Interviewer: The target is a HEPN domain-containing protein from the Microgenomates group: MNTYISLSSLAMDLDRVSLGLYRKSYKMADRFTQEALKRKKEIDTRKVKPYVAKLLDDMERSLQSRDYVRKAEDALMYSTLFQNAALKSK

The starting nanobody, numbered sequentially, is: QVQLQESGGGTVQPGGSLKLSCSAAPESNPRPVFLGWFRQAPGQEREFVAGILWRHGNEYYADSVKGRFTISRDNAMNAVYLQMNSVKAEDTAVYYCAAIIPKRSGGGLSNEMYWGQGTQVTVSS

This is the structural model for those sequences.
């Protein structure tokens, strides 16, 4: 799978996690949390820059949080960073 | 509207040091969740240099600068600093401050990466 597509799709999943948590649509947030984790596993970390690989690991840890305010903020932040990184891999 | 104020660019000899500063304008801006630095040399794409996640304090570095550059922050000023040590010719670039600042929009939060105007760093003997 193209790295641009994978990072962009991950960014979209994380945006939906943030939106779901903000609106208290927790089933939506949980669904897209699982999609983000699945997509993270599909990314070959040798095909991304090392700082992106570290961000991916930190993002995965952040999705385990039960602090929904922090989780929503973090998801939005990681979504933005991965979208920027995706543009660099075209 | 977010405004980023950069300073500290200039000319430095190989092996020398330089400190860059960036702040999100005080009080008029929401608190950033990310602040960091990218750079662009002529004919090249803008590339990541270093960044810090504001709440976590996690620091990220491009491999090309790891061990030579240090990012730090001032929470009161919403400012980030890039200490550039042991600079090399390939560090010559325009350095851009970048911020992620959440803002409320419609029924949710939205985000974009905000960019400063850039500060030139030239490594020259």
């Amino acid at each position: 799978m193209n790295t641009y597509i994978s990072l962009s799709s991950l960014a979209m999943d994380l945006d939906r996690v943030s939106l779901g948590l903000y609106r208290k649509s927790y089933k939506m947030a949980d669904r897209f949390t699982q999609e983000a984790l699945k997509r993270k596993k599909e990314i070959d970390t040798r095909k991304v820059k090392p700082y992106v690989a570290k961000l991916l690991d930190d993002m995965e840890r952040s999705l385990q949080s039960r602090d929904y305010v922090r989780k929503a903020e973090d998801a939005l932040m990681y979504s933005t960073l991965f979208q920027n990184a995706a543009l660099k891999s075209k | 509207q977010v405004q980023l104020q950069e300073s500290g660019g200039g000319t430095v000899q190989p092996g020398g040091s330089l400190k860059l500063s960036c702040s999100a304008a005080p009080e008029s801006n929401p608190r950033p969740v990310f602040l960091g630095w990218f750079r662009q040399a002529p004919g090249q794409e803008r590339e990541f240099v270093a960044g810090i996640l504001w709440r976590h304090g996690n620091e990220y570095y491009a491999d090309s600068v790891k061990g030579r550059f240090t990012i730090s922050r001032d929470n009161a000023m919403n400012a980030v600093y890039l200490q550039m040590n042991s600079v090399k010719a390939e560090d010559t670039a325009v350095y851009y401050c970048a911020a992620i600042i959440p803002k409320r929009s419609g029924g949710g939060l939205s985000n974009e990466m905000y960019w400063g105007q850039g500060t030139q760093v030239t490594v020259s003997s």

Designer: All structures and effects on binding here are computed rather than measured.

Interviewer: Is the candidate with Arg55→Ser, His56→Asn and Met113→Gln predicted to strengthen or weaken binding?

Designer: It is predicted to weaken it. In the binder's CDR2 loop, Arg55 forms salt bridges with target Glu73 and Asp74, and His56 hydrogen-bonds to Asp74. Serine offers Asp74 only a hydrogen bond, and asparagine just grazes target Tyr78. Those losses probably outweigh the hydrogen bond that Gln113, in CDR3, gains with target Asn84.

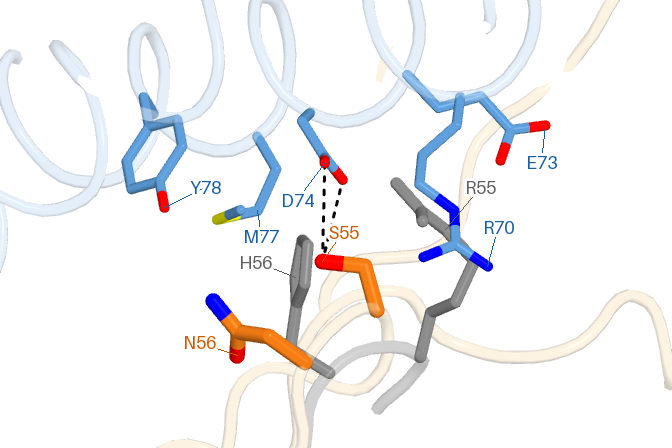
Arg55→Ser and His56→Asn, with old side chains gray and new ones orange, beside target Arg70, Glu73, Asp74 and Tyr78 in blue. These views use one predicted model apiece and draw its polar contacts as dashes; the text counts only contacts that most of the models share.

Interviewer: Would Arg55→Glu with Tyr60→Phe strengthen the binder's grip?

Designer: No, the modelled grip weakens. Glutamate pairs with target Arg70 but gives up both original salt bridges, bringing negative charge toward an acidic patch. In CDR2, phenylalanine still rests against target Lys54 and Leu55 but lacks the hydroxyl that bonds to Asp58.

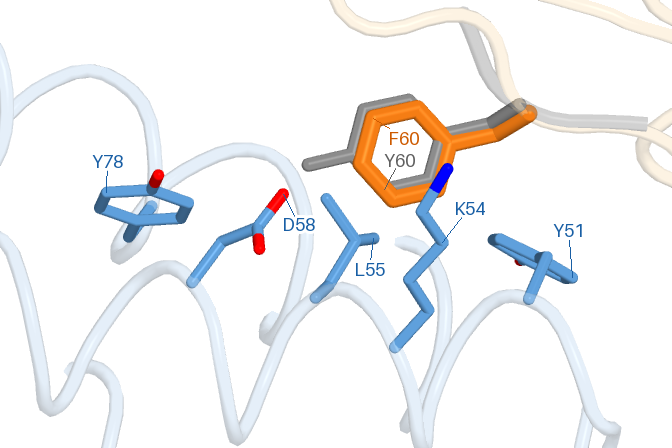
Tyr60→Phe beside target Lys54, Leu55 and Asp58.

Interviewer: How do Arg55→Gly and Gly108→Ser alter the interaction?

Designer: The predicted interaction is diminished. With no side chain, binder position 55 loses its hold on target Arg70, Glu73 and Asp74. Ser108 in CDR3 adds a hydrogen bond to target Arg23, apparently too little to compensate.

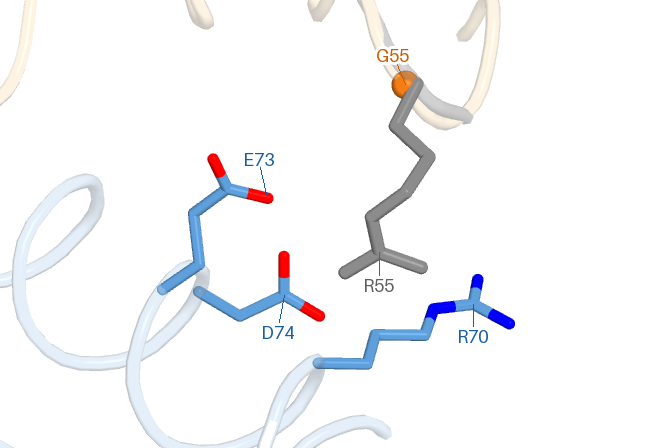
Arg55→Gly beside target Arg70, Glu73 and Asp74.

Interviewer: How would you rate Leu53→Val, Asn111→Leu and Met113→Ser?

Designer: Harmful, by the prediction. The shorter valine in CDR2 keeps target Met77 but no longer reaches Tyr78, and serine loses methionine's contact with target Asn84. Leu111 in CDR3 trades hydrogen bonds to target Leu76 and Thr80 for nonpolar contact with Leu76 and Met77. Binder His56 also lets go of target Asp74, so there are several possible causes.

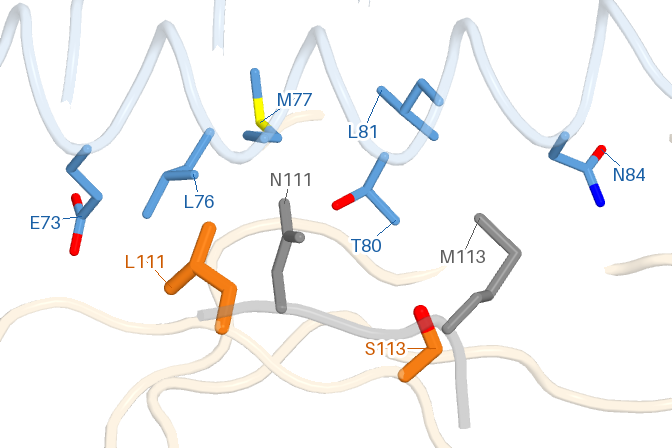
Asn111→Leu and Met113→Ser near target Leu76, Met77, Thr80 and Asn84.

Interviewer: True or false: Val33→Leu with Ser105→Gly would boost affinity.

Designer: True, predicted affinity goes up, and this becomes the working design. Leu33 in CDR1 lies against target Glu73 and Met77, as valine does, and may fill that space better. Position 105 in CDR3 has no lasting contact either way. Binder Leu53 gains target Leu55, while framework Arg46 approaches the target's similarly charged Lys88. The contacts don't reveal which swap helps.

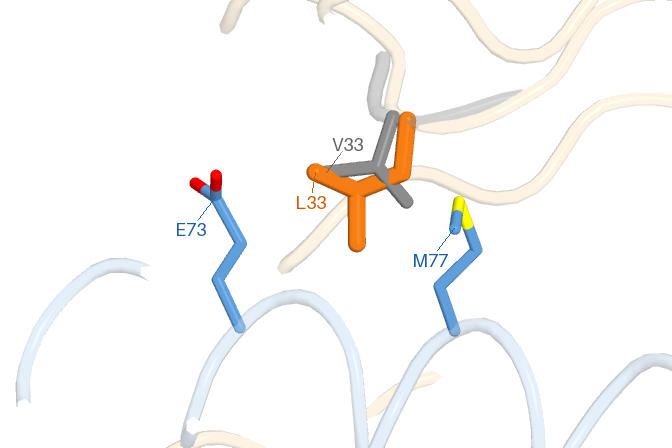
Val33→Leu beside target Glu73 and Met77.

Interviewer: Are Arg55→Ser and Asn111→Leu expected to strengthen or weaken binding?

Designer: They are expected to weaken it. Serine only brushes target Arg70 and Asp74, with no charge for salt bridges. Leucine stays against target Leu76 but cannot replace asparagine's hydrogen bond to that residue's backbone.

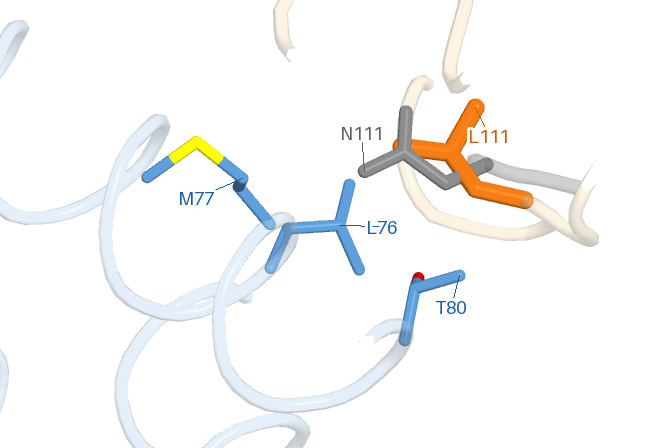
Asn111→Leu beside target Leu76, Met77 and Thr80.

Interviewer: Would Gly107→Val, Gly108→Tyr and Asn111→Leu tighten the grip?

Designer: Yes, computed binding strengthens, and all three join the working design. The two CDR3 glycines hardly reach the target, whereas Val107 meets its Tyr22 and Tyr108 its Leu76. Binder Leu111 also touches Leu76, without the former hydrogen bond. Covering nonpolar surface with a less flexible loop may explain the gain, though no single swap can take the credit.

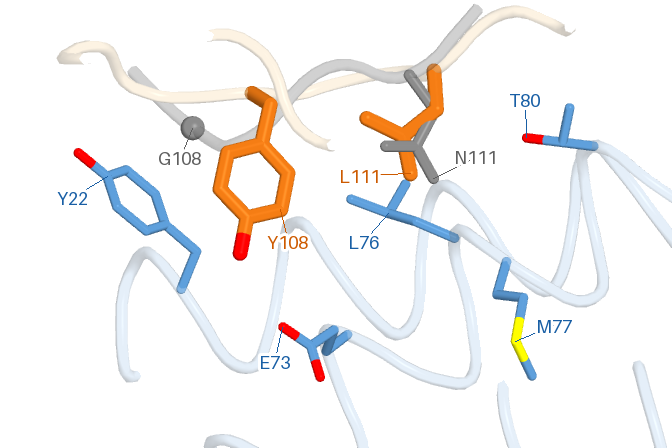
Asn111→Leu and Gly108→Tyr near target Tyr22, Leu76 and Thr80.

Interviewer: What do Arg55→Ser and Arg104→Tyr do to the interaction?

Designer: They diminish it in the model. Serine again forfeits the salt bridges to target Glu73 and Asp74. Position 104 in CDR3 makes no stable contact with either side chain, yet nearby Val107 and Tyr108 come away from target Tyr22 and Leu76.

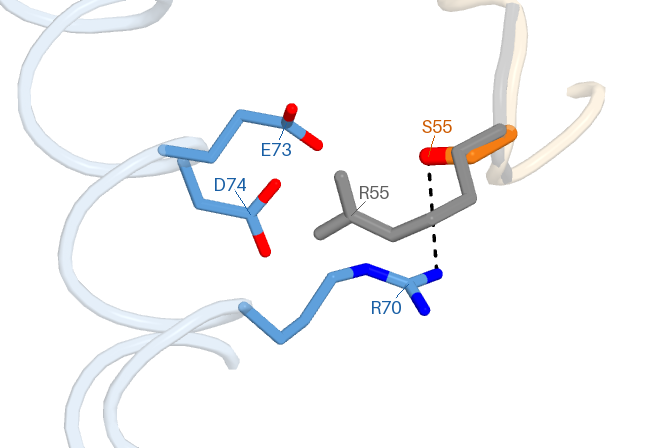
Arg55→Ser beside target Arg70, Glu73 and Asp74.

Interviewer: Rate Leu33→Val, His56→Leu and Tyr60→Leu for binding.

Designer: Most likely harmful, the prediction says. Leucine side chains cannot hydrogen-bond, so the links from binder His56 to target Asp74 and from binder Tyr60 to target Asp58 disappear. Val33 keeps the same neighbours. The binder also loses Arg55's bridge to target Glu73 and Glu59's backbone bond to target Lys54.

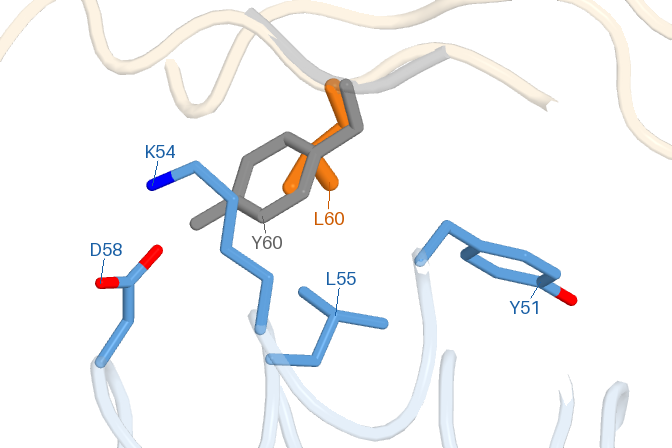
Tyr60→Leu beside target Lys54, Leu55 and Asp58.

Interviewer: True or false: Glu59→Thr, Val107→Tyr and Met113→Gln would raise affinity.

Designer: False; predicted affinity falls sharply. Thr59 in CDR2 keeps the backbone bond to target Lys54, and Gln113 gains a hydrogen bond to target Asn84. But the bulky Tyr107 only skims target Tyr22, binder Tyr108 leaves target Leu76, and binder Leu109 settles against target Tyr22, Ala72 and Glu73. That suggests an unfavorable rearrangement of CDR3.

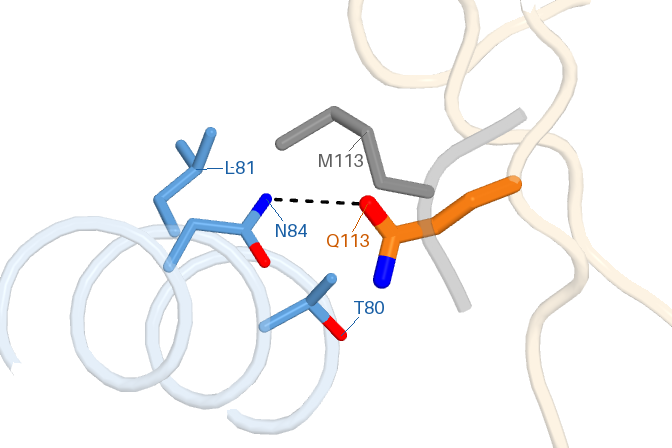
Met113→Gln beside target Thr80, Leu81 and Asn84.

Interviewer: Is His56→Asn with Arg104→Tyr predicted to strengthen or weaken binding?

Designer: Predicted binding weakens. Asparagine is polar but fails to reproduce histidine's hydrogen bond to target Asp74, perhaps for lack of reach. Binder Tyr104 merely grazes target Glu73, and Tyr108 slips off target Leu76.

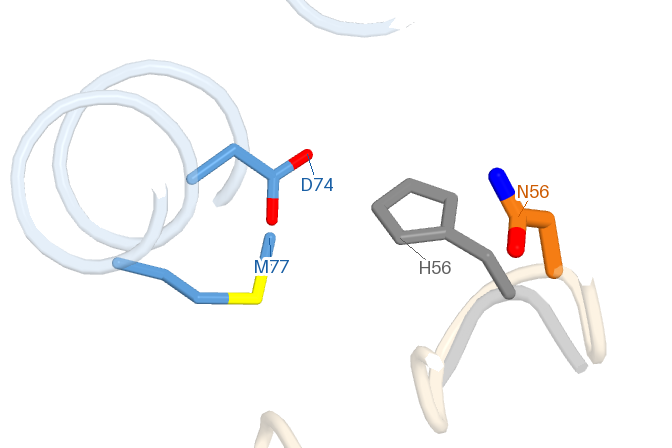
His56→Asn beside target Asp74 and Met77.

Interviewer: Would Ile100→Leu with Arg104→Tyr give a firmer grip?

Designer: No, the modelled grip loosens. Leu100 in CDR3 covers target Thr80 and Leu81 as isoleucine does, and Tyr104 finds no steady partner, so their own contacts don't explain it. The effect may be indirect, since binder Val107 and Tyr108 both lose their packing.

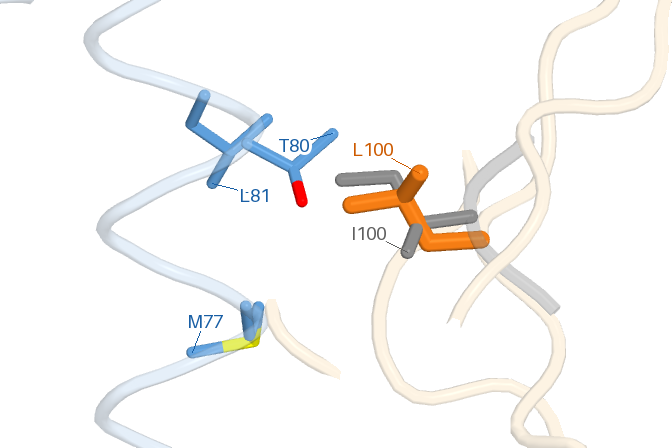
Ile100→Leu beside target Met77, Thr80 and Leu81.

Interviewer: How do Asn58→Ala, Ile100→Leu and Glu112→Gln change the interaction?

Designer: The computed interaction is diminished. Alanine removes a CDR2 hydrogen bond to target Asp58, a plausible cost even though Leu100 adds contact with target Met77. Gln112 in CDR3 gives up only a faint touch on target Thr80. Binder Leu53 and Tyr108 also part from target Leu55 and Leu76, respectively.

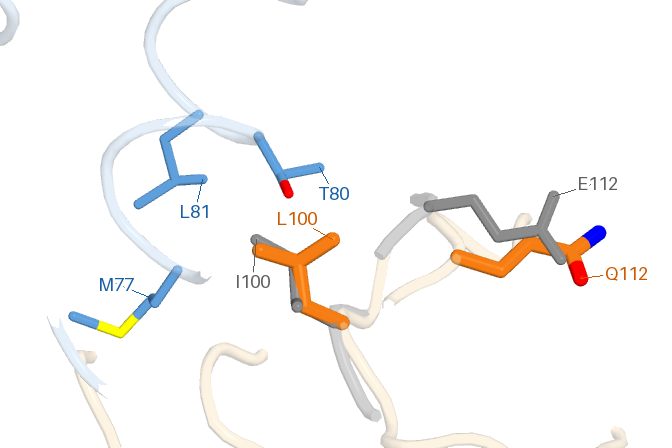
Ile100→Leu and Glu112→Gln near target Met77, Thr80 and Leu81.

Interviewer: How do you rate Arg55→Ser and His56→Asn as a pair?

Designer: Harmful to predicted binding. Ser55 makes a backbone hydrogen bond with target Arg70, and Asn56 scarcely meets the target. Neither engages its Glu73 or Asp74. With no other swap involved, this is the clearest sign that the acidic patch matters.

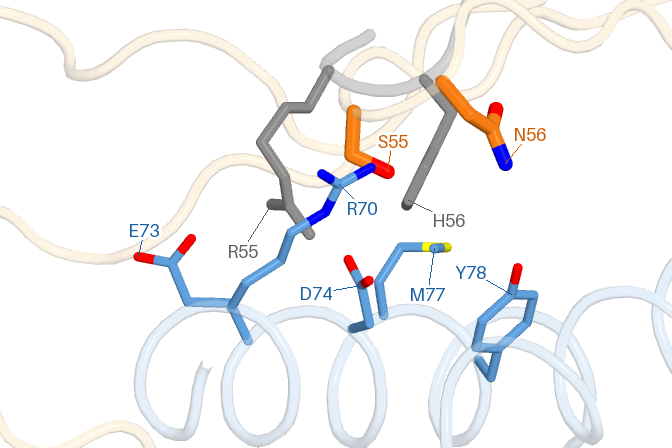
Arg55→Ser and His56→Asn near target Arg70, Glu73, Asp74 and Tyr78.

Interviewer: True or false: Tyr60→Leu with Met113→Phe would boost affinity.

Designer: False; expected affinity goes down. Phenylalanine spreads over target Thr80, Leu81 and Asn84, but leucine loses the hydrogen bond to target Asp58. Binder Glu59 loses its bond to target Lys54, and binder Leu111 moves from target Leu76 to Asp15. The extra packing apparently cannot make up for these changes.

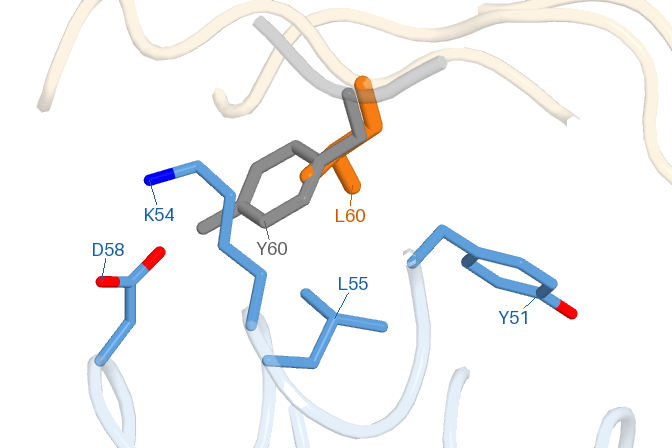
Tyr60→Leu near target Tyr51, Lys54, Leu55 and Asp58.

Interviewer: Should Glu59→Ser with Met113→Leu strengthen or weaken binding?

Designer: Neither; predicted binding stays about the same, and the working design is unchanged. Binder position 59 bonds to target Lys54 through its backbone, which serine can do too. Leucine, nonpolar and close to methionine in size, preserves the contact with target Asn84.

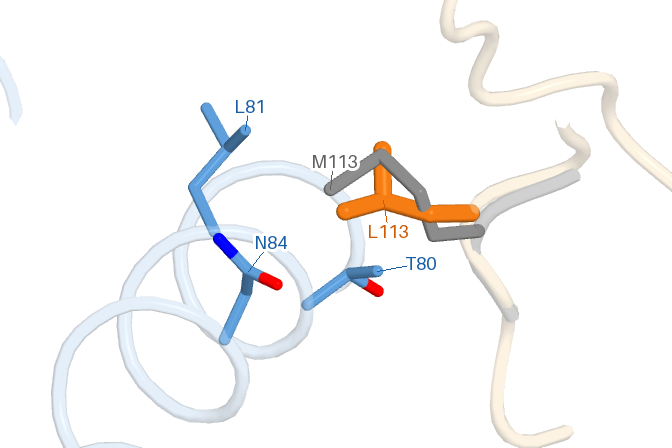
Met113→Leu beside target Thr80, Leu81 and Asn84.

Interviewer: Would Leu33→Gln, Ile100→Leu and Tyr108→Pro strengthen the grip?

Designer: No, the predicted grip is far weaker. Binder positions 33 and 100 keep their partners, although glutamine puts a polar group by target Met77. Pro108 contacts target Tyr22 instead of Leu76, and its rigid ring may reshape CDR3. The contacts alone don't account for so large a drop.

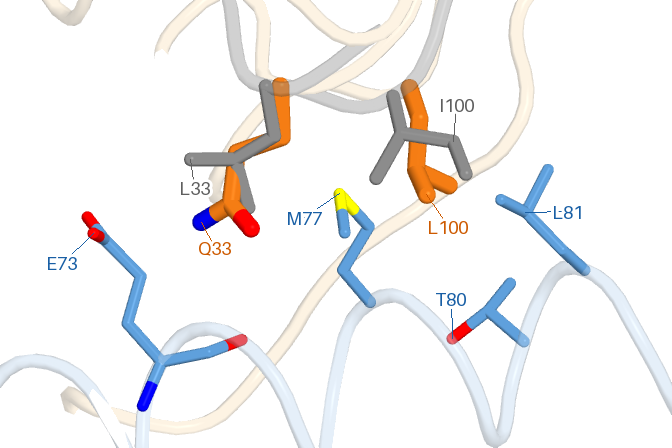
Ile100→Leu and Leu33→Gln near target Glu73, Met77, Thr80 and Leu81.

Interviewer: How do Glu59→Thr, Ser110→Thr and Leu111→Ala affect the interaction?

Designer: They leave the modelled interaction essentially unaltered and aren't carried forward. Thr59 retains the backbone bond to target Lys54. In CDR3, Thr110 brushes target Leu76 as serine does, and even the small Ala111 still rests on it. Binder Tyr108 loses Leu76 and binder Leu53 loses target Leu55, suggesting that neither contact is essential by itself.

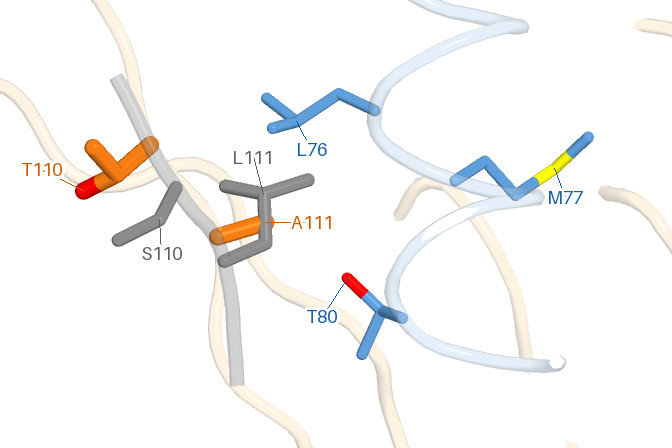
Leu111→Ala and Ser110→Thr near target Leu76, Met77 and Thr80.

Interviewer: How would you rate Ile100→Lys with Val107→Gly?

Designer: Harmful, as predicted, and the binder sits differently. Lysine leaves target Leu81, forming a salt bridge with Asp15 and hydrogen bonds with Ser79 and Gln83, while glycine loses target Tyr22. A charge may fit poorly in isoleucine's largely nonpolar site, and new bonds in a shifted pose need not mean a better interface.

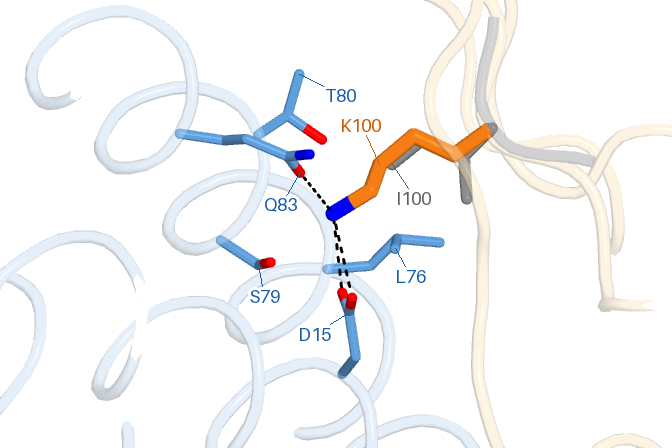
Ile100→Lys, with the old binder laid onto the new pose, near target Asp15, Leu76, Ser79, Thr80 and Gln83.

Interviewer: Which candidate comes out best overall?

Designer: The one carrying Val33→Leu, Ser105→Gly, Gly107→Val, Gly108→Tyr and Asn111→Leu. It is predicted to bind better than the start, with a confidently modelled interface. Its sequence is: QVQLQESGGGTVQPGGSLKLSCSAAPESNPRPLFLGWFRQAPGQEREFVAGILWRHGNEYYADSVKGRFTISRDNAMNAVYLQMNSVKAEDTAVYYCAAIIPKRGGVYLSLEMYWGQGTQVTVSS

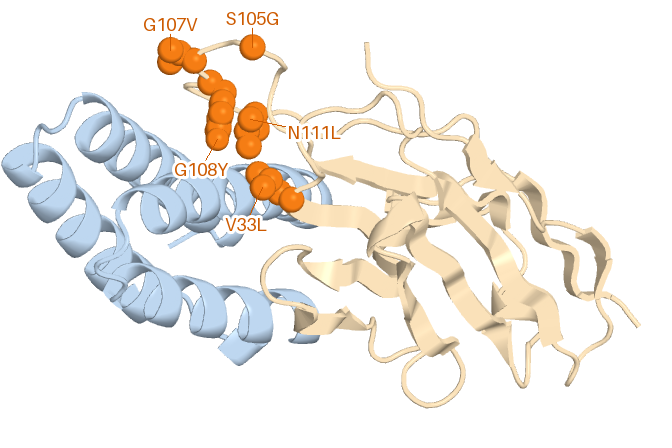
The whole final complex, with the target pale blue, the binder pale orange and side chains that differ from the start as orange spheres.

Interviewer: What does this target want from a binder?

Designer: The predictions favor a CDR2 that complements the acidic residues on the target's helices. That means positively charged Arg55 for target Glu73 and Asp74, His56 for a hydrogen bond to Asp74, and Asn58 and Tyr60 for hydrogen bonds to target Asp58.

Around those, they favor nonpolar packing: binder Leu33 and Leu53 on target Met77, Ile100 on target Thr80 and Leu81, Val107 on target Tyr22, and Tyr108 and Leu111 on target Leu76. The binder appears to tolerate serine or threonine at 59, threonine at 110, alanine at 111 and leucine at 113.

They argue against removing those CDR2 polar partners, placing a charge at 100, or putting tyrosine at 107 or proline at 108. Candidates with Leu100, Tyr104 or Gln113 also consistently fare worse. Because every candidate combines swaps, these preferences for individual positions remain inferences.